Designing a minibinder against a 4Fe4S-binding SPASM domain-containing protein

The target is a 4Fe4S-binding SPASM domain-containing protein from Sulfolobaceae.

Target sequence: MDTDILYSRIPIPTNWGEVGLVIAPNGDIYPGSEATSIPLSKLGNIKNDSLVEIWFSNPLLNKIRSLSFLREPCKSCEVKKLCRGGFRFNAYITKNDLFAPDPSCQLVKDYIGKS

Starting binder sequence: QEEFIDLDDLSSIFLRIRPREDPDGTRELDVKFFVDDEEKPAVTDVTAERDGDNVKLRLIEEN

The two are predicted to dock like this:
């Protein structure tokens, strides 16, 4: 598959662990603005936790950065470093699973259809 | 210089983070934060104080 065509068909990439953090009004810390609606994505609370320790050592962030959460077809996908498993919010709201493949991805849909 | 931000409204604060390694090998963060889409001055640390049921952020500005 032409990589230019593949890029035009990938979902919104996750940027968790790459850009920044969000602090909610109660002090809870999240990996992105959309993540404030996902309790399992909470990284800590600013009252009790160091931003340095969270950024460098938080298990969820490191799991996302390493791509160790990826499953097929994403685990073998040639653009996984660009897509990074797609949008985590879509996985959560559709599959109730923060680490599932993004179901909006056509490659994911094709993979499931073949199985 | 210290500055406090009150989180009693419903707005969230976005922190843009750039990791940095000091010459002695210590890992640090350079942080820019945004309140209501307005970028604030760079800070070297962000901590919190309890204010009843709410949290106030304590900012230490970059020298």
């Amino acid at each position: 598959m032409d990589t230019d065509i593949l890029y035009s068909r990938i979902p919104i990439p996750t940027n968790w662990g790459e850009v920044g953090l969000v602090i909610a009004p109660n002090g809870d810390i999240y990996p992105g603005s959309e993540a404030t609606s996902i309790p399992l994505s909470k990284l800590g609370n600013i009252k009790n936790d160091s931003l340095v320790e969270i950024w460098f050592s938080n298990p969820l962030l490191n799991k996302i950065r390493s791509l160790s959460f990826l499953r097929e077809p994403c685990k073998s996908c040639e653009v996984k470093k660009l897509c990074r498993g797609g949008f985590r919010f879509n996985a959560y709201i559709t599959k109730n699973d923060l680490f599932a493949p993004d179901p909006s991805c056509q490659l994911v849909k094709d993979y499931i259809g073949k199985s | 210089q210290e500055e406090f931000i009150d989180l009693d409204d419903l707005s969230s604060i976005f922190l843009r983070i750039r990791p940095r390694e000091d010459p002695d090998g210590t890992r640090e963060l350079d942080v820019k934060f945004f309140v209501d889409d307005e970028e604030k001055p760079a800070v070297t640390d962000v901590t919190a104080e309890r204010d009843g049921d709410n949290v106030k952020l304590r900012l230490i500005e970059e020298n």

All structures and binding effects below are computed predictions, presumably reasonable but not measured.

Round 1. The mutations are D8K/R50V. The binder's Asp8, in a loop, has no steady target contact, while its Arg50, in the fourth strand, lies near the target's Lys47. Once D8K/R50V is in the sequence, predicted affinity is higher, and the variant becomes the working design. Lys8 makes no lasting contact either, but Val50 rests against Lys47. Replacing repulsion between positive charges with a nonpolar contact is a plausible reason, although neither mutation is tested alone.

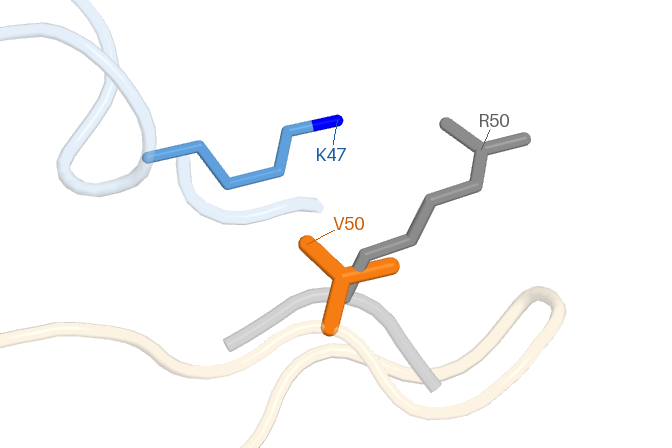
R50V beside the target's Lys47, with the old side chain gray, the new one orange and target residues blue, as in all the close-ups. Throughout, dashed lines are the polar contacts of just the one model drawn; some don't hold up in repeat predictions, and the text doesn't count them.

Round 2. L29F changes a third-strand leucine that nestles against Leu51, Val52, Trp55 and Phe56 on a target helix. Owing to L29F, the complex is predicted to weaken greatly, and Leu29 stays. The model cannot place this variant on the target with confidence, so no new contacts can be described. A rigid aromatic ring may not fit the space that leucine fills.

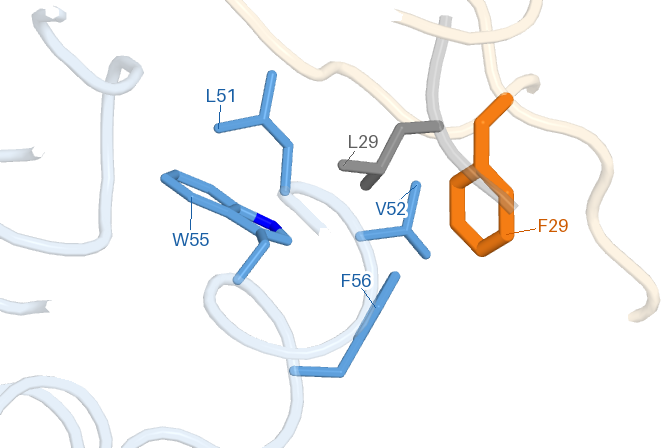
L29F with the target's Leu51, Val52, Trp55 and Phe56.

Round 3. L15A shortens a residue in the binder's second strand. Leu15 forms a backbone hydrogen bond with the target's Leu21, and touches the target's Ile23 and Leu51. According to the structural model, L15A increases binding, so it is carried forward. Ala15 keeps the hydrogen bond but gives up the side-chain contacts, and the binder's Leu57 also loses Ile23. Meanwhile, the binder's Phe14, Phe33 and Val55 reach the target's Val19, Ile23 and Asn26, respectively. A smaller side chain may let the surrounding surfaces settle together.

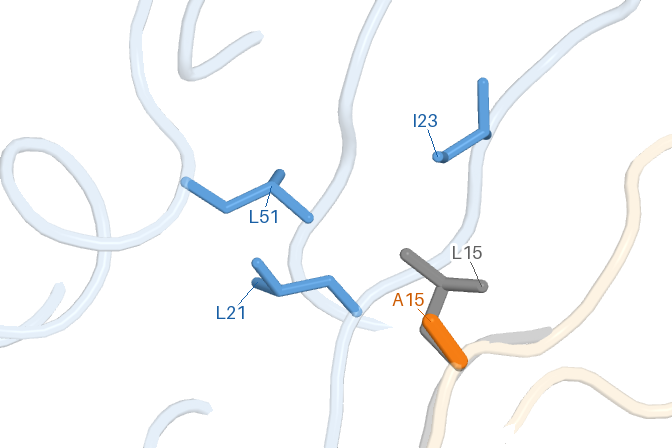
L15A with the target's Leu21, Ile23 and Leu51.

Round 4. A15M/V31I enlarges both the binder's Ala15, hydrogen-bonded to the target's Leu21, and its third-strand Val31, which grazes the target's Leu51. The A15M/V31I variant is predicted to be a worse binder than the working design and is dropped. Met15 keeps the hydrogen bond and touches the target's Leu21, Ile23 and Leu51, while Ile31 remains peripheral. The binder's Val46 and Leu57 gain contacts, but its Phe33 and Val55 lose those acquired in round 3. This fits a preference for a small residue at position 15, though V31I may share the responsibility.

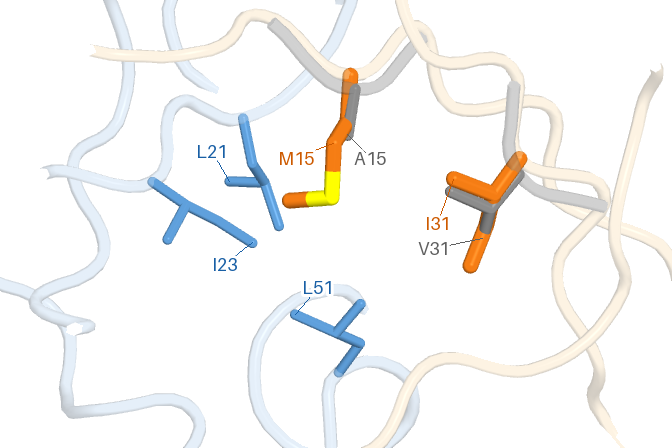
A15M/V31I with the target's Leu21, Ile23 and Leu51.

Round 5. P19A replaces a second-strand proline that lies against the target's Phe56. The sequence containing P19A is expected to bind more loosely, so Pro19 is retained. Ala19 still touches Phe56, and the binder's Phe14 gains the target's Leu21. However, the binder's Leu29 loses the target's Leu51, and its Phe33 loses the target's Ile23. Proline restricts backbone rotation, which may help hold the neighboring side chains in place.

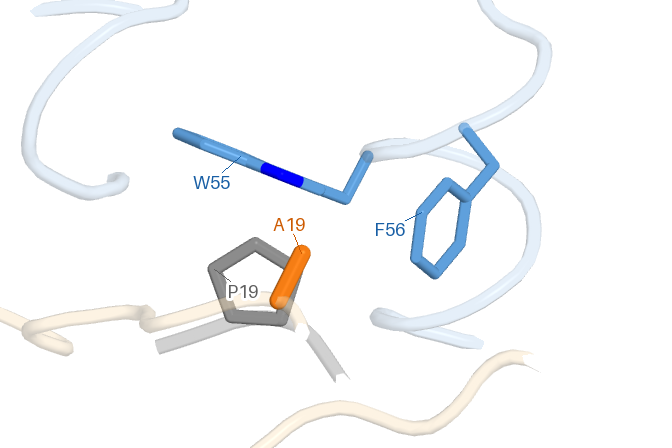
P19A with the target's Trp55 and Phe56.

Round 6. L29F is tried again, now in a binder carrying Ala15. As before, Leu29 meets the target's Leu51, Val52, Trp55 and Phe56. With L29F in the sequence, predicted affinity is much lower, and the mutation is discarded. Phe29 touches only Phe56, which the binder's Pro19 no longer reaches. The binder's Ile17 shifts toward Phe56, losing its backbone hydrogen bond to the target's Val19 and its contact with the target's Gly20. The ring appears to disturb the pairing between the two proteins' backbones.

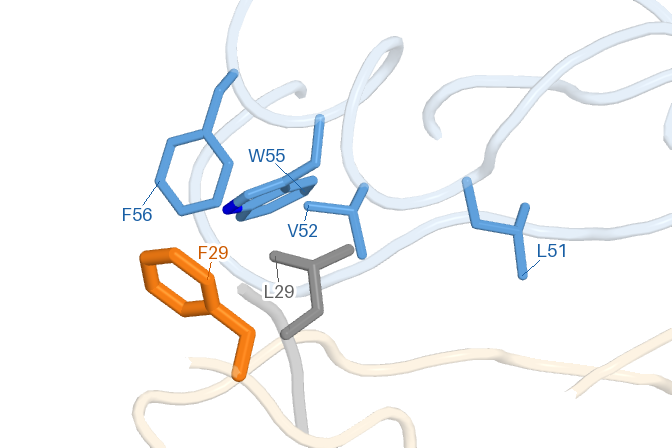
L29F in the Ala15 binder, with the target's Leu51, Val52, Trp55 and Phe56.

Round 7. A48V enlarges a fourth-strand alanine that faces Ile46 and Lys47 in a target loop. Owing to A48V, the modelled complex weakens, and Ala48 stays. Val48 touches the same residues, but the binder's Phe33, Val46 and Val55 lose contact with the target's Ile23, Leu51 and Asn26, respectively. The branched side chain probably props apart surfaces that alanine allows to meet.

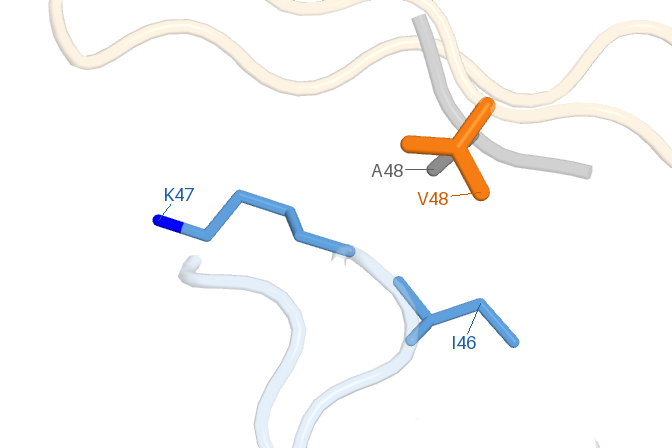
A48V with the target's Ile46 and Lys47.

Round 8. The mutations are F14W/V31A. The binder's Phe14, in the second strand, covers the target's Val19 and Gly20, and its Val31 lightly brushes the target's Leu51. According to the model, F14W/V31A sharply decreases binding, and neither mutation is kept. Trp14 touches the target's Val19 and Val22, while Ala31 has no steady contact. The binder's Leu29 loses the target's Phe56, and its Phe33 loses the target's Ile23. The larger ring may fit poorly, or the alanine may leave Leu29 less well supported; the two effects cannot be separated.

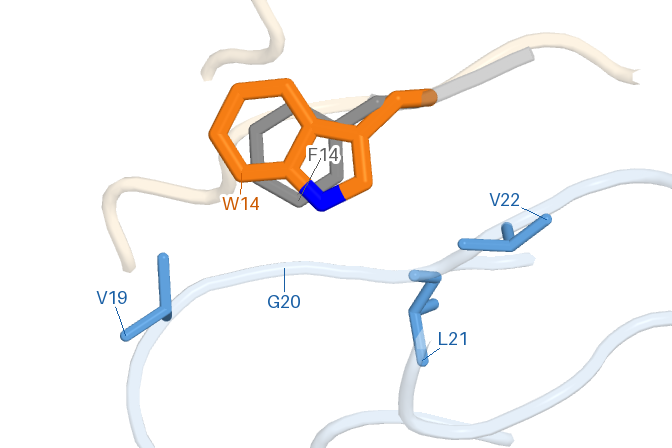
F14W with the target's Val19, Gly20, Leu21 and Val22.

Round 9. S12P alters a binder loop residue that only skims the target's Val22, Ile23, Ala24, Pro25 and Thr36. The S12P variant is predicted to be a better binder than the working design and takes its place. Pro12 sits firmly against Ala24, Pro25 and Thr36. Its nonpolar ring likely suits this patch better than a hydroxyl group does, and may also stiffen the loop leading into the second strand.

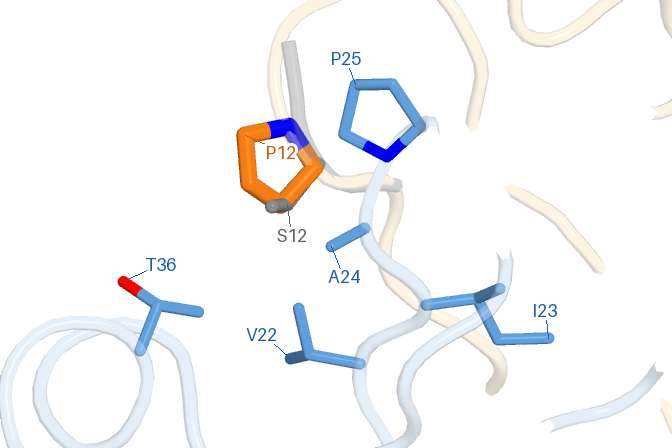
S12P with the target's Val22, Ile23, Ala24, Pro25 and Thr36.

Round 10. L57A trims a fifth-strand leucine that touches the target's Ile46. The sequence containing L57A is expected to bind far more loosely, so Leu57 remains. Ala57 makes no steady target contact. The binder's Leu7 and Pro12 also lose the target's Pro25, and Pro12 loses the target's Thr36. These wider losses suggest that Leu57 helps seat the whole binder as well as supplying its own hydrophobic contact.

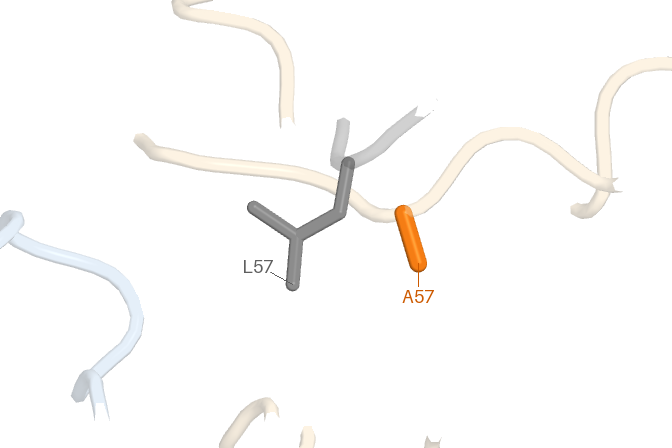
L57A, with the old binder laid onto the new pose and no target residue close enough to be drawn.

Round 11. V55I lengthens a fifth-strand valine in contact with the target's Asn26 and Lys47. Once V55I is in the sequence, predicted affinity is about the same, and the working design keeps valine. Ile55 meets the same target residues. There seems to be room for the extra carbon, but little to gain from it.

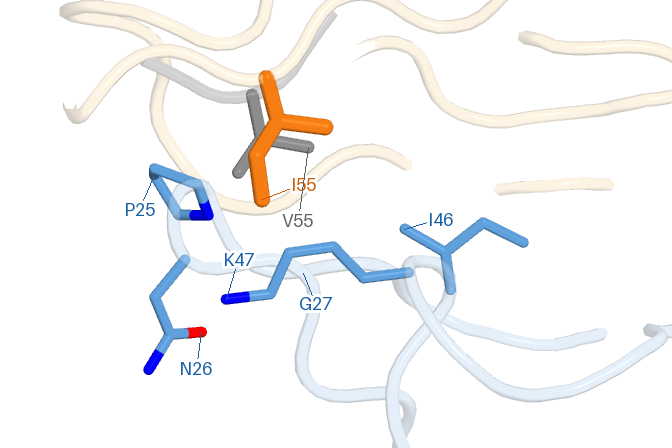
V55I with the target's Pro25, Asn26, Gly27, Ile46 and Lys47.

Round 12. P41A replaces a fourth-strand proline that has no steady contact with the target. Owing to P41A, the complex is predicted to strengthen, and the mutation joins the working design. Ala41 also stays clear of the target, and the binder's Phe33 loses the target's Ile23, so that contact appears dispensable. The contacts do not explain the gain. One possibility is that alanine, with the backbone NH that proline lacks, suits this strand better.

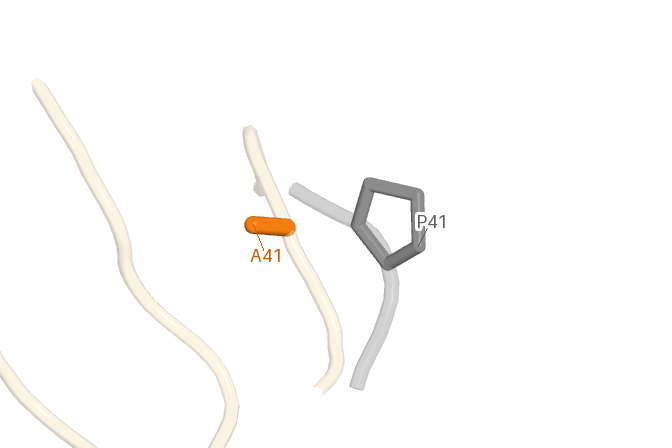
P41A, with no target residue close enough to be drawn.

Round 13. R16F exchanges a second-strand arginine that makes only glancing contact with the target's Val19 and Gly20. According to the structural model, R16F leaves binding essentially unaffected, so Arg16 stays. Phe16 does lie against Val19, but added hydrophobic contact at this spot apparently brings no net benefit.

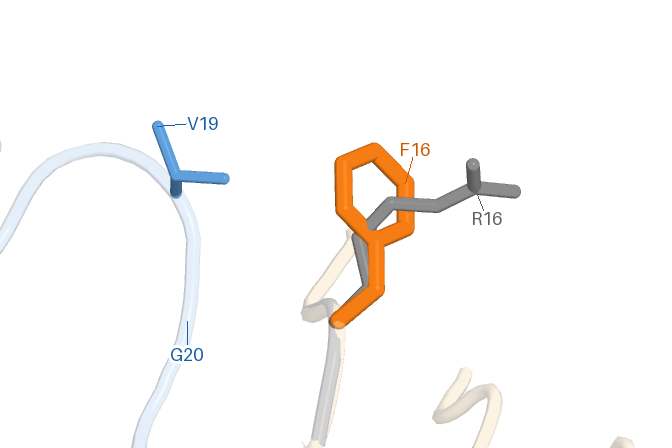
R16F with the target's Val19 and Gly20.

Round 14. F14Q puts a polar side chain in place of the binder's Phe14, which touches the target's Val19 and Gly20. The F14Q variant is predicted to be about as good a binder as the working design, which keeps phenylalanine. Gln14 gives up those contacts and forms a hydrogen bond to the target's Ser33. The new bond may offset the lost packing, and an aromatic ring seems unnecessary here.

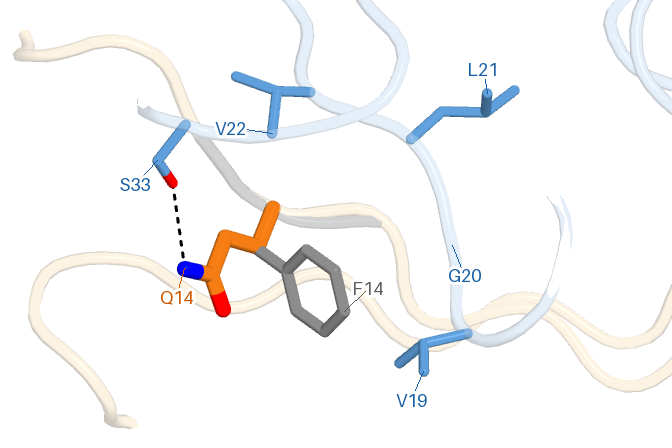
F14Q with the target's Val19, Gly20, Leu21, Val22 and Ser33.

Round 15. L7F enlarges a binder loop residue that leans on the target's Pro25. The sequence containing L7F is expected to bind much more loosely and is set aside. Phe7 spreads over the target's Ile23, Ala24 and Pro25, and the binder's Leu10 and Asn54 also reach Pro25. However, the binder's Pro12 moves from the target's Ala24 and Thr36 to its Val22, and the binder's Val50 loses the target's Lys47. The ring seems to win its contacts by displacing more useful ones.

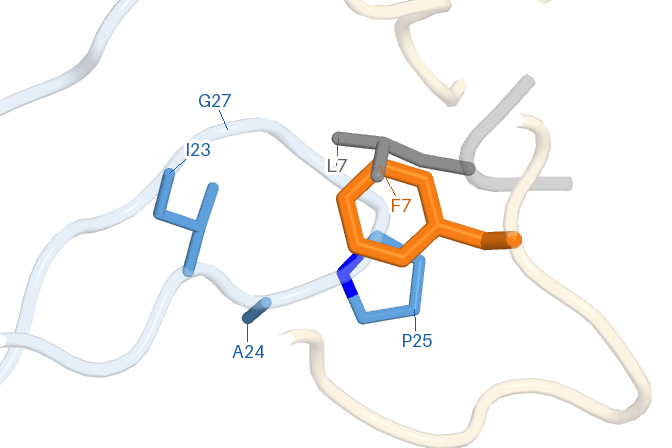
L7F with the target's Ile23, Ala24, Pro25 and Gly27.

Round 16. The mutations are I17L/E61L. The binder's Ile17, in the second strand, forms a backbone hydrogen bond with the target's Val19 and touches the target's Gly20, Leu21 and Trp55. The binder's Glu61, in a loop, has no steady target contact. With I17L/E61L in the sequence, predicted affinity is far lower, and the pair is discarded. No reliable bound arrangement emerges. Isoleucine's branching next to the backbone favors strands, so its loss is the likelier cause, but an effect of E61L cannot be excluded.

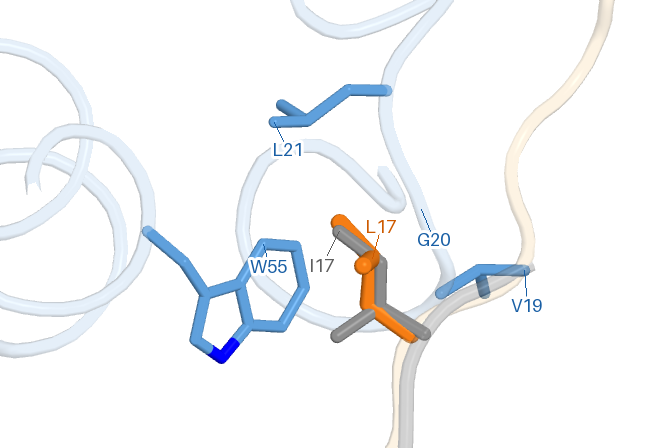
I17L with the target's Val19, Gly20, Leu21 and Trp55.

The best design overall is the one from round 12, carrying D8K/S12P/L15A/P41A/R50V. Its interface is modelled with confidence, and it is predicted to bind far better than the starting design.

Final binder sequence: QEEFIDLKDLSPIFARIRPREDPDGTRELDVKFFVDDEEKAAVTDVTAEVDGDNVKLRLIEEN

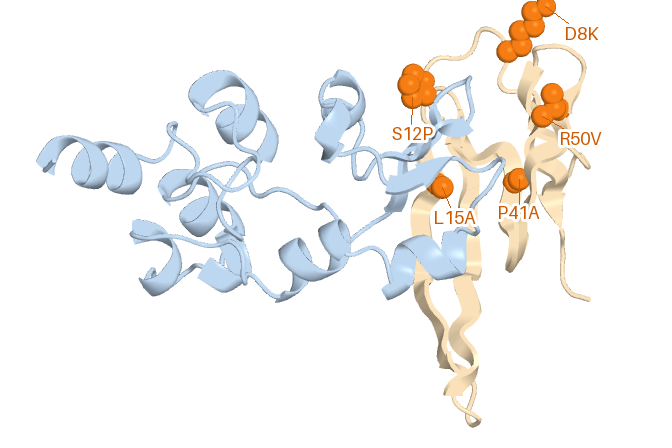
The whole final complex, with the target pale blue, the binder pale orange and the side chains that differ from the start as orange spheres.

Against this target, the predictions favor a binder strand that pairs backbone to backbone, with the binder's Ile13, Ala15 and Ile17 hydrogen-bonded to the target's Ile23, Leu21 and Val19, respectively. The target's helical patch of Leu51, Val52, Trp55 and Phe56 is best met by leucine at binder position 29, supported by Pro19 and probably Ile17. Around the target's Pro25, the model prefers leucine at binder position 7 and proline at 12. The target's Ile46 and Lys47 are well served by the binder's Leu57, Ala48 and an uncharged Val50.

Binder positions 14, 16 and 55 tolerate some variation, and position 41, away from the interface, does better with alanine than with proline. The predictions argue against phenylalanine at binder positions 7 and 29, added bulk at 15 and 48, alanine at 19 and 57, and probably a positive charge facing the target's Lys47. They favor side chains just large enough to fill their sites without displacing their neighbors.